User: This binder is designed against FlgB, a flagellar basal body rod protein from Betaproteobacteria.
Target: MIEKTEAVTTQMLKLALDAASLNHEAIANNIANVNTPGYAPVRVNFDEQLAGLRETLEQGGRVKADMLAGIQPVFEREATPVDIESDRTAALDMETAKLAQNTVHYEALLKVAGMRMSMVNSAINEGKR
Starting design: DDDDEDDESMKKIRKVVQMFMKLLRAMRKNDKDPKERKKEFQKFMKAFKGLDPDDQEEVIELMILVILEAKVMSD

Co-folded model of the target and the binder:
Amino acid sequence: MIEKTEAVTTQMLKLALDAASLNHEAIANNIANVNTPGYAPVRVNFDEQLAGLRETLEQGGRVKADMLAGIQPVFEREATPVDIESDRTAALDMETAKLAQNTVHYEALLKVAGMRMSMVNSAINEGKR
Amino acid sequence: DDDDEDDESMKKIRKVVQMFMKLLRAMRKNDKDPKERKKEFQKFMKAFKGLDPDDQEEVIELMILVILEAKVMSD
């Protein structure tokens, strides 16, 4: 079928773009609720899931699709709410910085996607002869 | 099995990924010198395009992982 297995790098890009989108939502919620009493910030977490990818690549292996299938970014609420005004001001500054960084990461991912597409186009053109 | 070729491949891959990490850090610092950033990106792209396709694929995987890990470590 047309839904044959995507290249692993395409699946990684989709995962990373989805994670960046979820991270944007988490940060936006934190900013919107910086003054909400009892609000604990949310973040996107999948540290443990990424450790397997890092180990594989460090050992010279390649990432496989089944490794990616088990990775799912999830919202996770911080254990402690931000309680006092000075903490809320610092939290707002931190969340604003995270928002800017997430935008940079999203832009970087789009550049990587363009690089991947350029690789595919070059391989097709060289193979046509 | 050529250990020397594998060492050279890994050196090239590591160098290109390090160039990317430098670019990413510069983007995150909100560097206002777009001419320098464009020059560094062109240098990175030249190095990337000089790799064979298998090495390019590995660089792509590592770059995605670097970005993912940077987000996780943003706390």
How does it sit?

Reply: The structures are computed, as is every verdict on binding, and nothing here is measured. The binder's third helix makes most of the contacts, laying Ile60, Ile64, Leu65, Ile67 and Leu68 against a largely hydrophobic surface on the target's helices. Its first helix reaches target Gln101, Val104 and His105, and its second meets target Met115 and Met119.

User: What does L65S/V72A/S74A do?

Reply: Predicted binding is much weaker, and the variant cannot be placed reliably. Binder Leu65 lies against target Leu50, Leu53 and Arg54, and binder Val72 against target Phe46 and Asp47, while binder Ser74 has no consistent partner. Shrinking the first two probably removes important nonpolar surface. The starting design remains the running best.

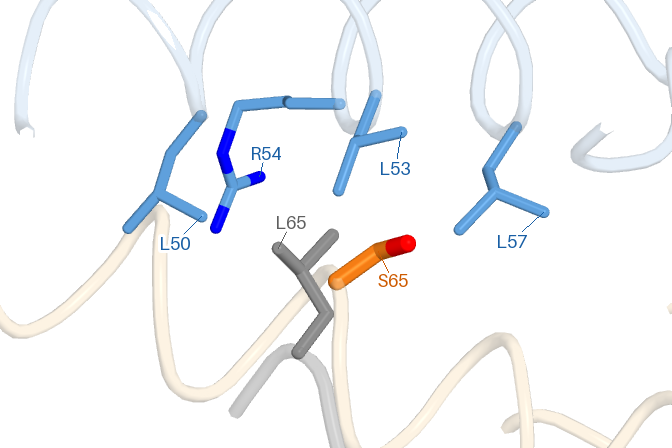
L65S is overlaid on the earlier pose near target Leu50, Leu53, Arg54 and Leu57, with the old side chain gray, the new one orange and target residues blue. Dashes in these pictures mark polar contacts in a single prediction; the text follows the consensus of the predictions, so the two can differ.

User: And F44V/L68M/D75Q?

Reply: Predicted binding is stronger, so all three edits carry forward. Binder Met68 keeps leucine's contacts with target Ala16, Phe46 and Leu50 and adds Leu15, perhaps through its flexible reach. Binder Val44 only grazes target Met115, where binder Phe41 now settles. Binder Gln75 gives up the salt bridge to target Lys98. No single edit can take the credit.

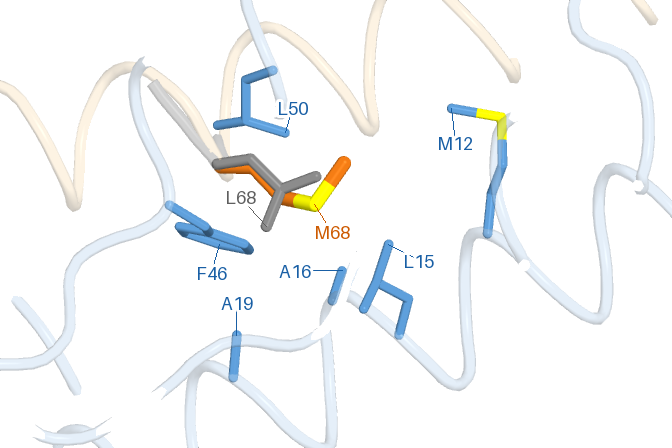
L68M is shown with target Leu15, Ala16, Phe46 and Leu50.

User: What about E57K?

Reply: Predicted binding is essentially unchanged, and the edit is not kept. Binder residue 57 loses target Thr5 but still touches Met119, while binder Glu58 gains a salt bridge to target Arg62. Charge at binder position 57 seems to matter little.

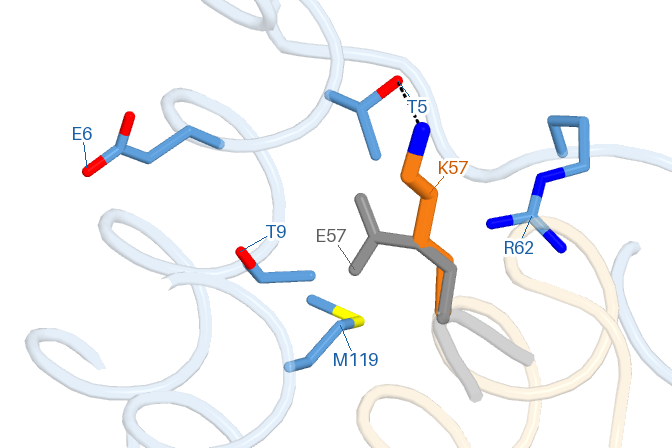
E57K appears with target Thr5, Arg62 and Met119.

User: How does P53M/E58M/I60L fare?

Reply: This variant has stronger predicted binding and becomes the running best. In the third helix, binder Pro53 and Glu58 hardly reach the target. As methionines, the first meets target Met119 and Ala123, and the second target Leu57, Gly60 and Arg62. Binder Leu60 trades target Val112 for Arg116 and Met119. Broader nonpolar coverage may explain the combined gain.

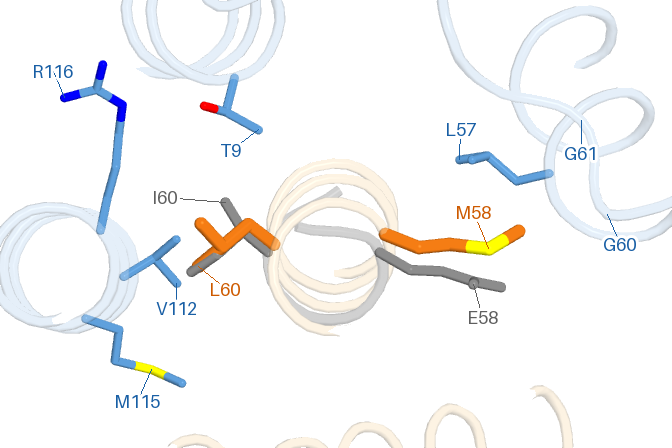
I60L and E58M are shown with target Leu57, Gly60, Val112, Met115 and Arg116.

User: What happens with K71E?

Reply: Predicted binding strengthens, and the edit joins the running best. Binder Lys71 rests against target Ala19, Asn23 and Phe46, whereas glutamate hydrogen-bonds to target Asn23, Asn102 and His105. The benefit could come from those bonds or from removing a positive charge from this spot.

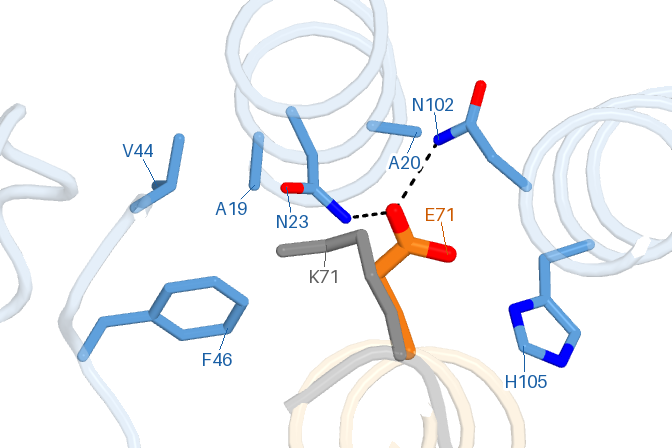
K71E is drawn with target Ala19, Asn23, Phe46, Asn102 and His105.

User: And E57L?

Reply: Predicted binding holds level, so binder Glu57 stays. Leucine cannot form its salt bridge to target Arg62, but touches target Thr5, Arg62 and Met119. The bridge appears replaceable.

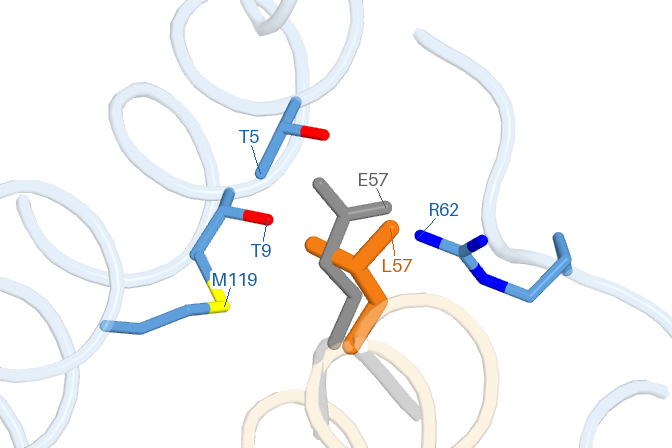
E57L is shown beside target Thr5, Arg62 and Met119.

User: What does E61Q do?

Reply: It leaves predicted binding about the same and is not adopted. Binder Gln61 loses the salt bridge to target Arg62 but hydrogen-bonds to target Thr9. It preserves the packing against target Met12 and Leu57 and the bond to target Val63's backbone, suggesting that shape and hydrogen bonding matter more than charge.

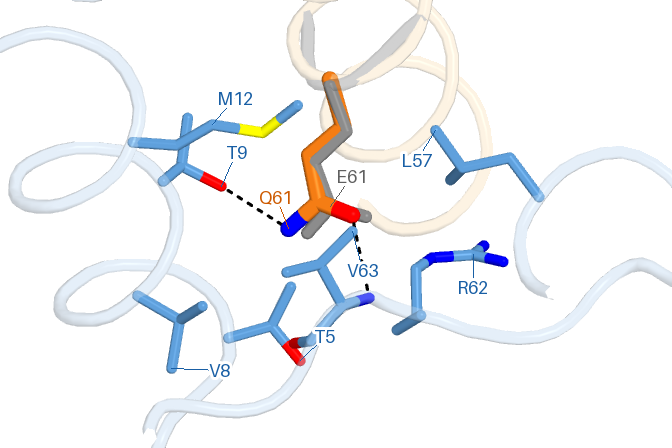
E61Q appears with target Thr9, Met12, Leu57, Arg62 and Val63.

User: How about D54E/M63F/A70K?

Reply: Predicted binding weakens, and the running best stands. Binder Met63 spans target Val112 and Met115, but the stiffer phenylalanine keeps only Val112. Binder residue 54 still just brushes target Arg62, and binder residue 70 still meets target His105. Binder Glu61 also loses its bond to target Val63. Either loss could contribute.

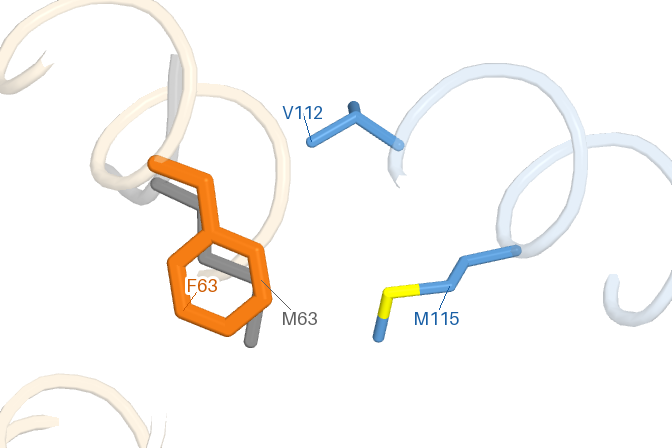
M63F is shown with target Val112 and Met115.

User: And M27W/L65W/Q75W?

Reply: The variant is dropped, with weaker predicted binding. Binder Trp27 keeps target Ala108 and Lys111 but loses Val104 and Glu107. Binder Trp65 has the same partners as leucine, and binder Trp75 gains target Asn23, Val44 and Phe46. The bulky rings may disturb the fit, since binder Met58 also slips off target Leu57 and Gly60.

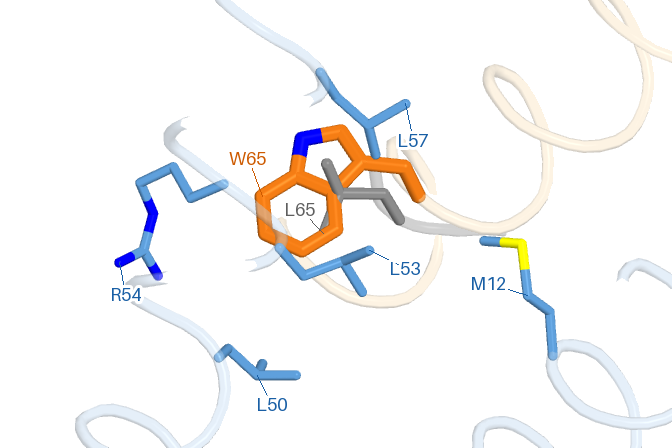
L65W is drawn with target Leu50, Leu53, Arg54 and Leu57.

User: What about E71I?

Reply: Predicted binding barely moves, and binder Glu71 stays. Isoleucine forfeits the hydrogen bonds but nestles against target Ala20, Asn23 and His105. Packing can apparently replace those bonds, so the earlier gain may owe much to removing lysine.

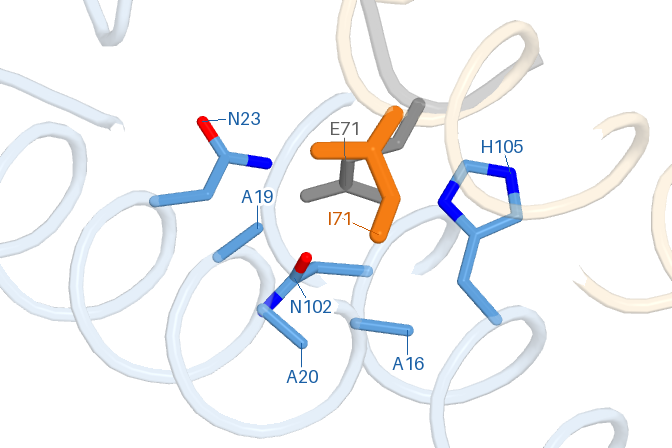
E71I is shown with target Ala20, Asn23, Asn102 and His105.

User: And E57L/I67V/E71I together?

Reply: Predicted binding is about level, leaving the running best in place. Binder Leu57 and Ile71 again substitute packing for polar bonds. The shorter binder Val67 loses target Ala108 but retains His105 and Leu109, a trim that seems tolerable in this combination.

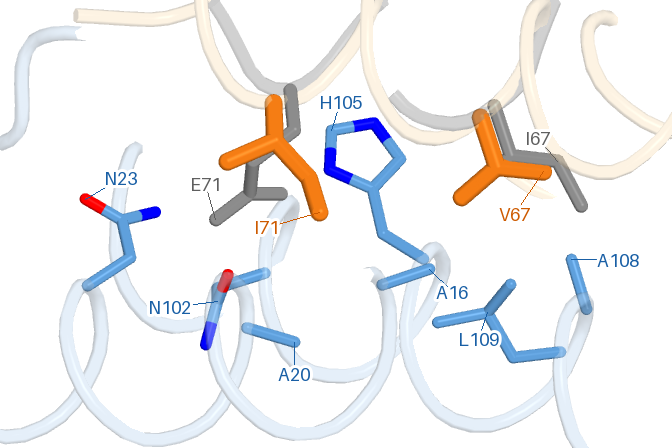
E71I and I67V appear with target Ala20, Asn23, His105, Ala108 and Leu109.

User: What does I64K/L65G/E71K do?

Reply: Predicted binding is far weaker, with no dependable pose, and the edits are discarded. Lysine brings charge to where binder Ile64 meets target Met12, Leu13 and Val112. Glycine removes binder Leu65's side chain and tends to destabilize helices, while E71K reverses a favorable edit. All three may contribute.

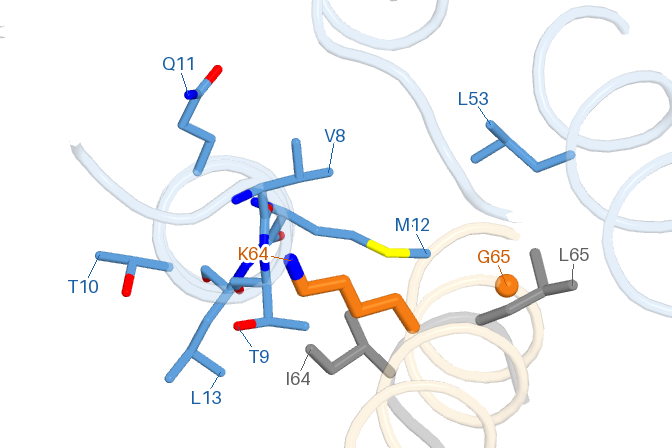
I64K and L65G are overlaid on the earlier pose near target Met12, Leu13 and Leu53.

User: How does R28E fare?

Reply: Predicted binding shows no real change, so binder Arg28 stays. Glutamate keeps the first helix's backbone hydrogen bond to target Gln101, while the side-chain bond moves from Gln101 to target His105. Either charge seems acceptable.

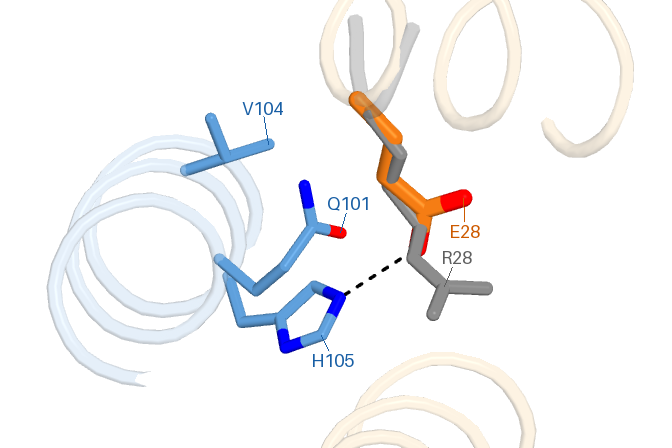
R28E is shown with target Gln101, Val104 and His105.

User: And F48Y/E61S/E71K?

Reply: Weaker predicted binding leaves this variant behind. Binder Tyr48 hydrogen-bonds to target Met115's backbone but loses Met119. The short binder Ser61 gives up target Thr9, Arg62 and Val63, and binder Lys71 touches only target Ala20. Lysine's return is a likely contributor, though the other losses may count too.

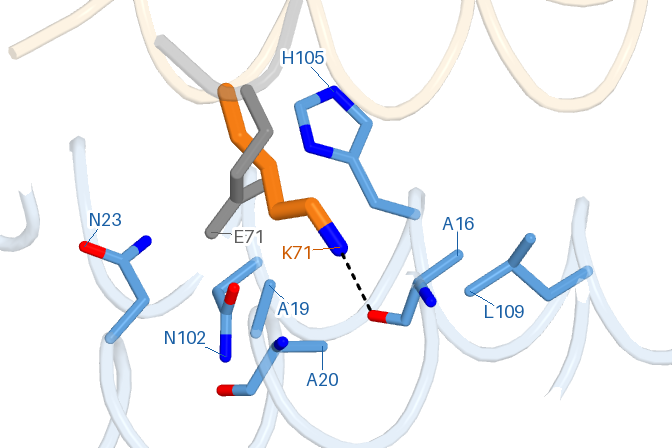
E71K is drawn with target Ala20, Asn23, Asn102 and His105.

User: What about F20L/M45L/M68F?

Reply: Predicted binding is much weaker, no trustworthy pose emerges, and nothing carries forward. Binder Phe20 normally contacts target Val112, and binder Met45 target Met115. Binder Met68 fits among target Met12, Ala16, Phe46 and Leu50, where a rigid ring might crowd its neighbors. Without a pose, the cause remains uncertain.

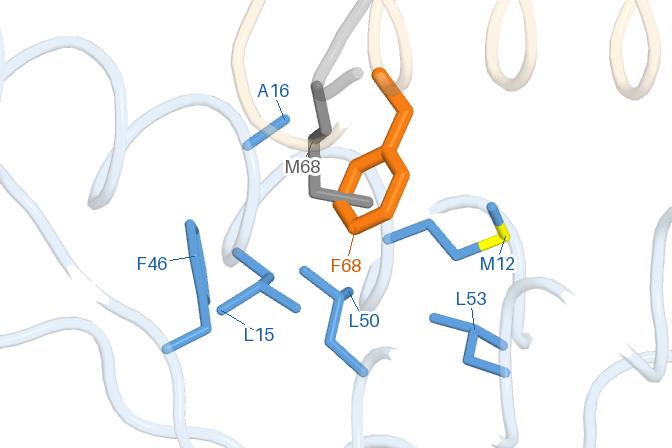
M68F is shown with target Met12, Ala16, Phe46 and Leu50.

User: What happens with M58K/E69K/Q75I?

Reply: Predicted binding comes out weaker, so the running best holds. Binder Lys69 replaces a salt bridge to target Arg54 with like charges close together. Binder Lys58 loses target Leu57 and Gly60, keeping only Arg62, and binder Ile75 scarcely touches target Lys98. Lysines beside target arginines plausibly account for the decline.

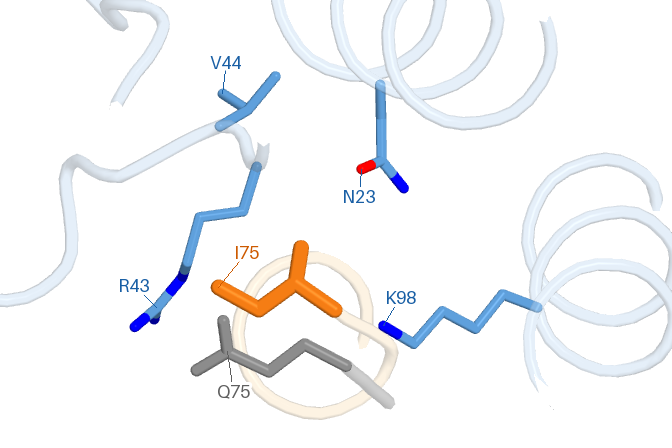
Q75I appears with target Arg43 and Lys98.

User: And L62Y/I64K/L65I?

Reply: This variant's predicted binding is far weaker, and it is set aside. Binder Tyr62 keeps target Leu57. Binder Lys64 hydrogen-bonds to target Thr9's backbone but remains among target Met12, Leu13 and Val112, where burying a charge is probably costly. Binder Ile65 gains target Met12 but loses Leu50 and Arg54.

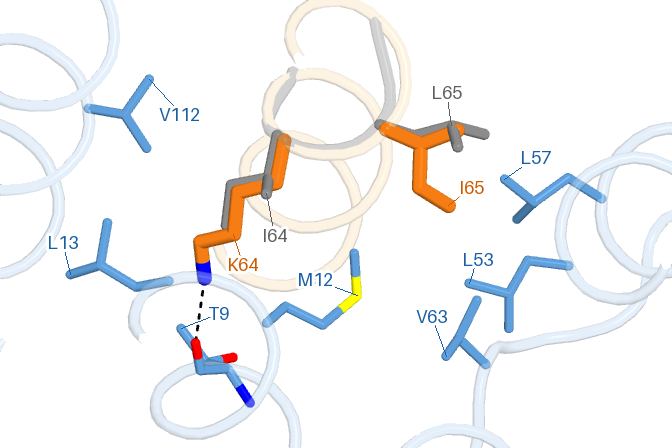
I64K and L65I are shown with target Thr9, Met12, Leu13, Leu53, Leu57 and Val112.

User: What does F48Y/E61I/M68Y do?

Reply: Predicted binding is weaker, and the edits are not kept. Binder Tyr48 again loses target Met119, and binder Ile61 forfeits the polar bonds to target Arg62 and Val63. Binder Tyr68 hydrogen-bonds to target Ala16's backbone and gains Leu109 but loses Met12. Binder Arg28 also leaves target Gln101. The new contacts apparently fail to offset these losses.

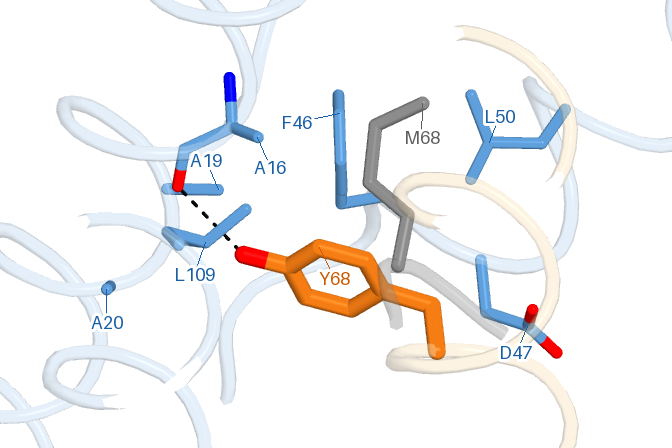
M68Y is drawn with target Ala16, Phe46, Leu50 and Leu109.

User: Which design is best overall?

Reply: The one carrying F44V/P53M/E58M/I60L/L68M/K71E/D75Q, with a confidently modelled interface and much stronger predicted binding than the start.
Final design: DDDDEDDESMKKIRKVVQMFMKLLRAMRKNDKDPKERKKEFQKVMKAFKGLDMDDQEMVLELMILVIMEAEVMSQ

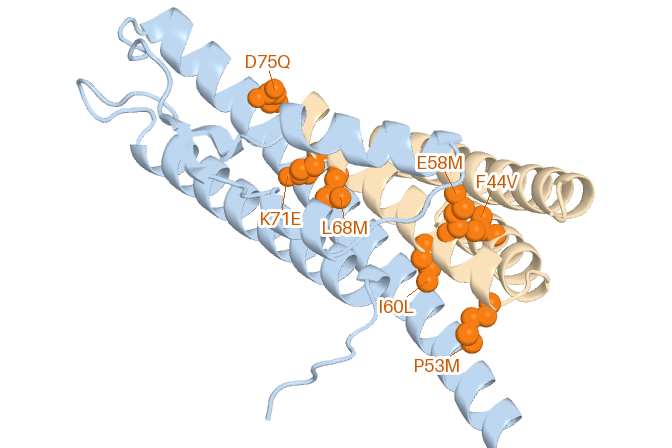
The final complex shows the target in pale blue and the binder in pale orange, with side chains that differ from the start as orange spheres.

User: What does this target want from a binder?

Reply: The predictions favor a hydrophobic core along the third helix, with binder Ile64 against target Met12, Leu13 and Val112, binder Leu65 against target Leu50 and Leu53, and binder Met68 and Val72 against target Phe46. Binder Phe48, Met53, Met58, Leu60 and Met63 extend that nonpolar surface. These preferences are inferred from edits made in groups.

Around the core, they favor binder Glu69 opposite target Arg54, glutamate or glutamine at binder position 61, and glutamate or isoleucine at 71. Binder positions 28 and 57 tolerate either charge.

The clearest thing to avoid is lysine at binder position 71. With less certainty, the predictions also disfavor lysine at 58, 64 or 69, replacing Leu65, and aromatic rings at 63 or 68.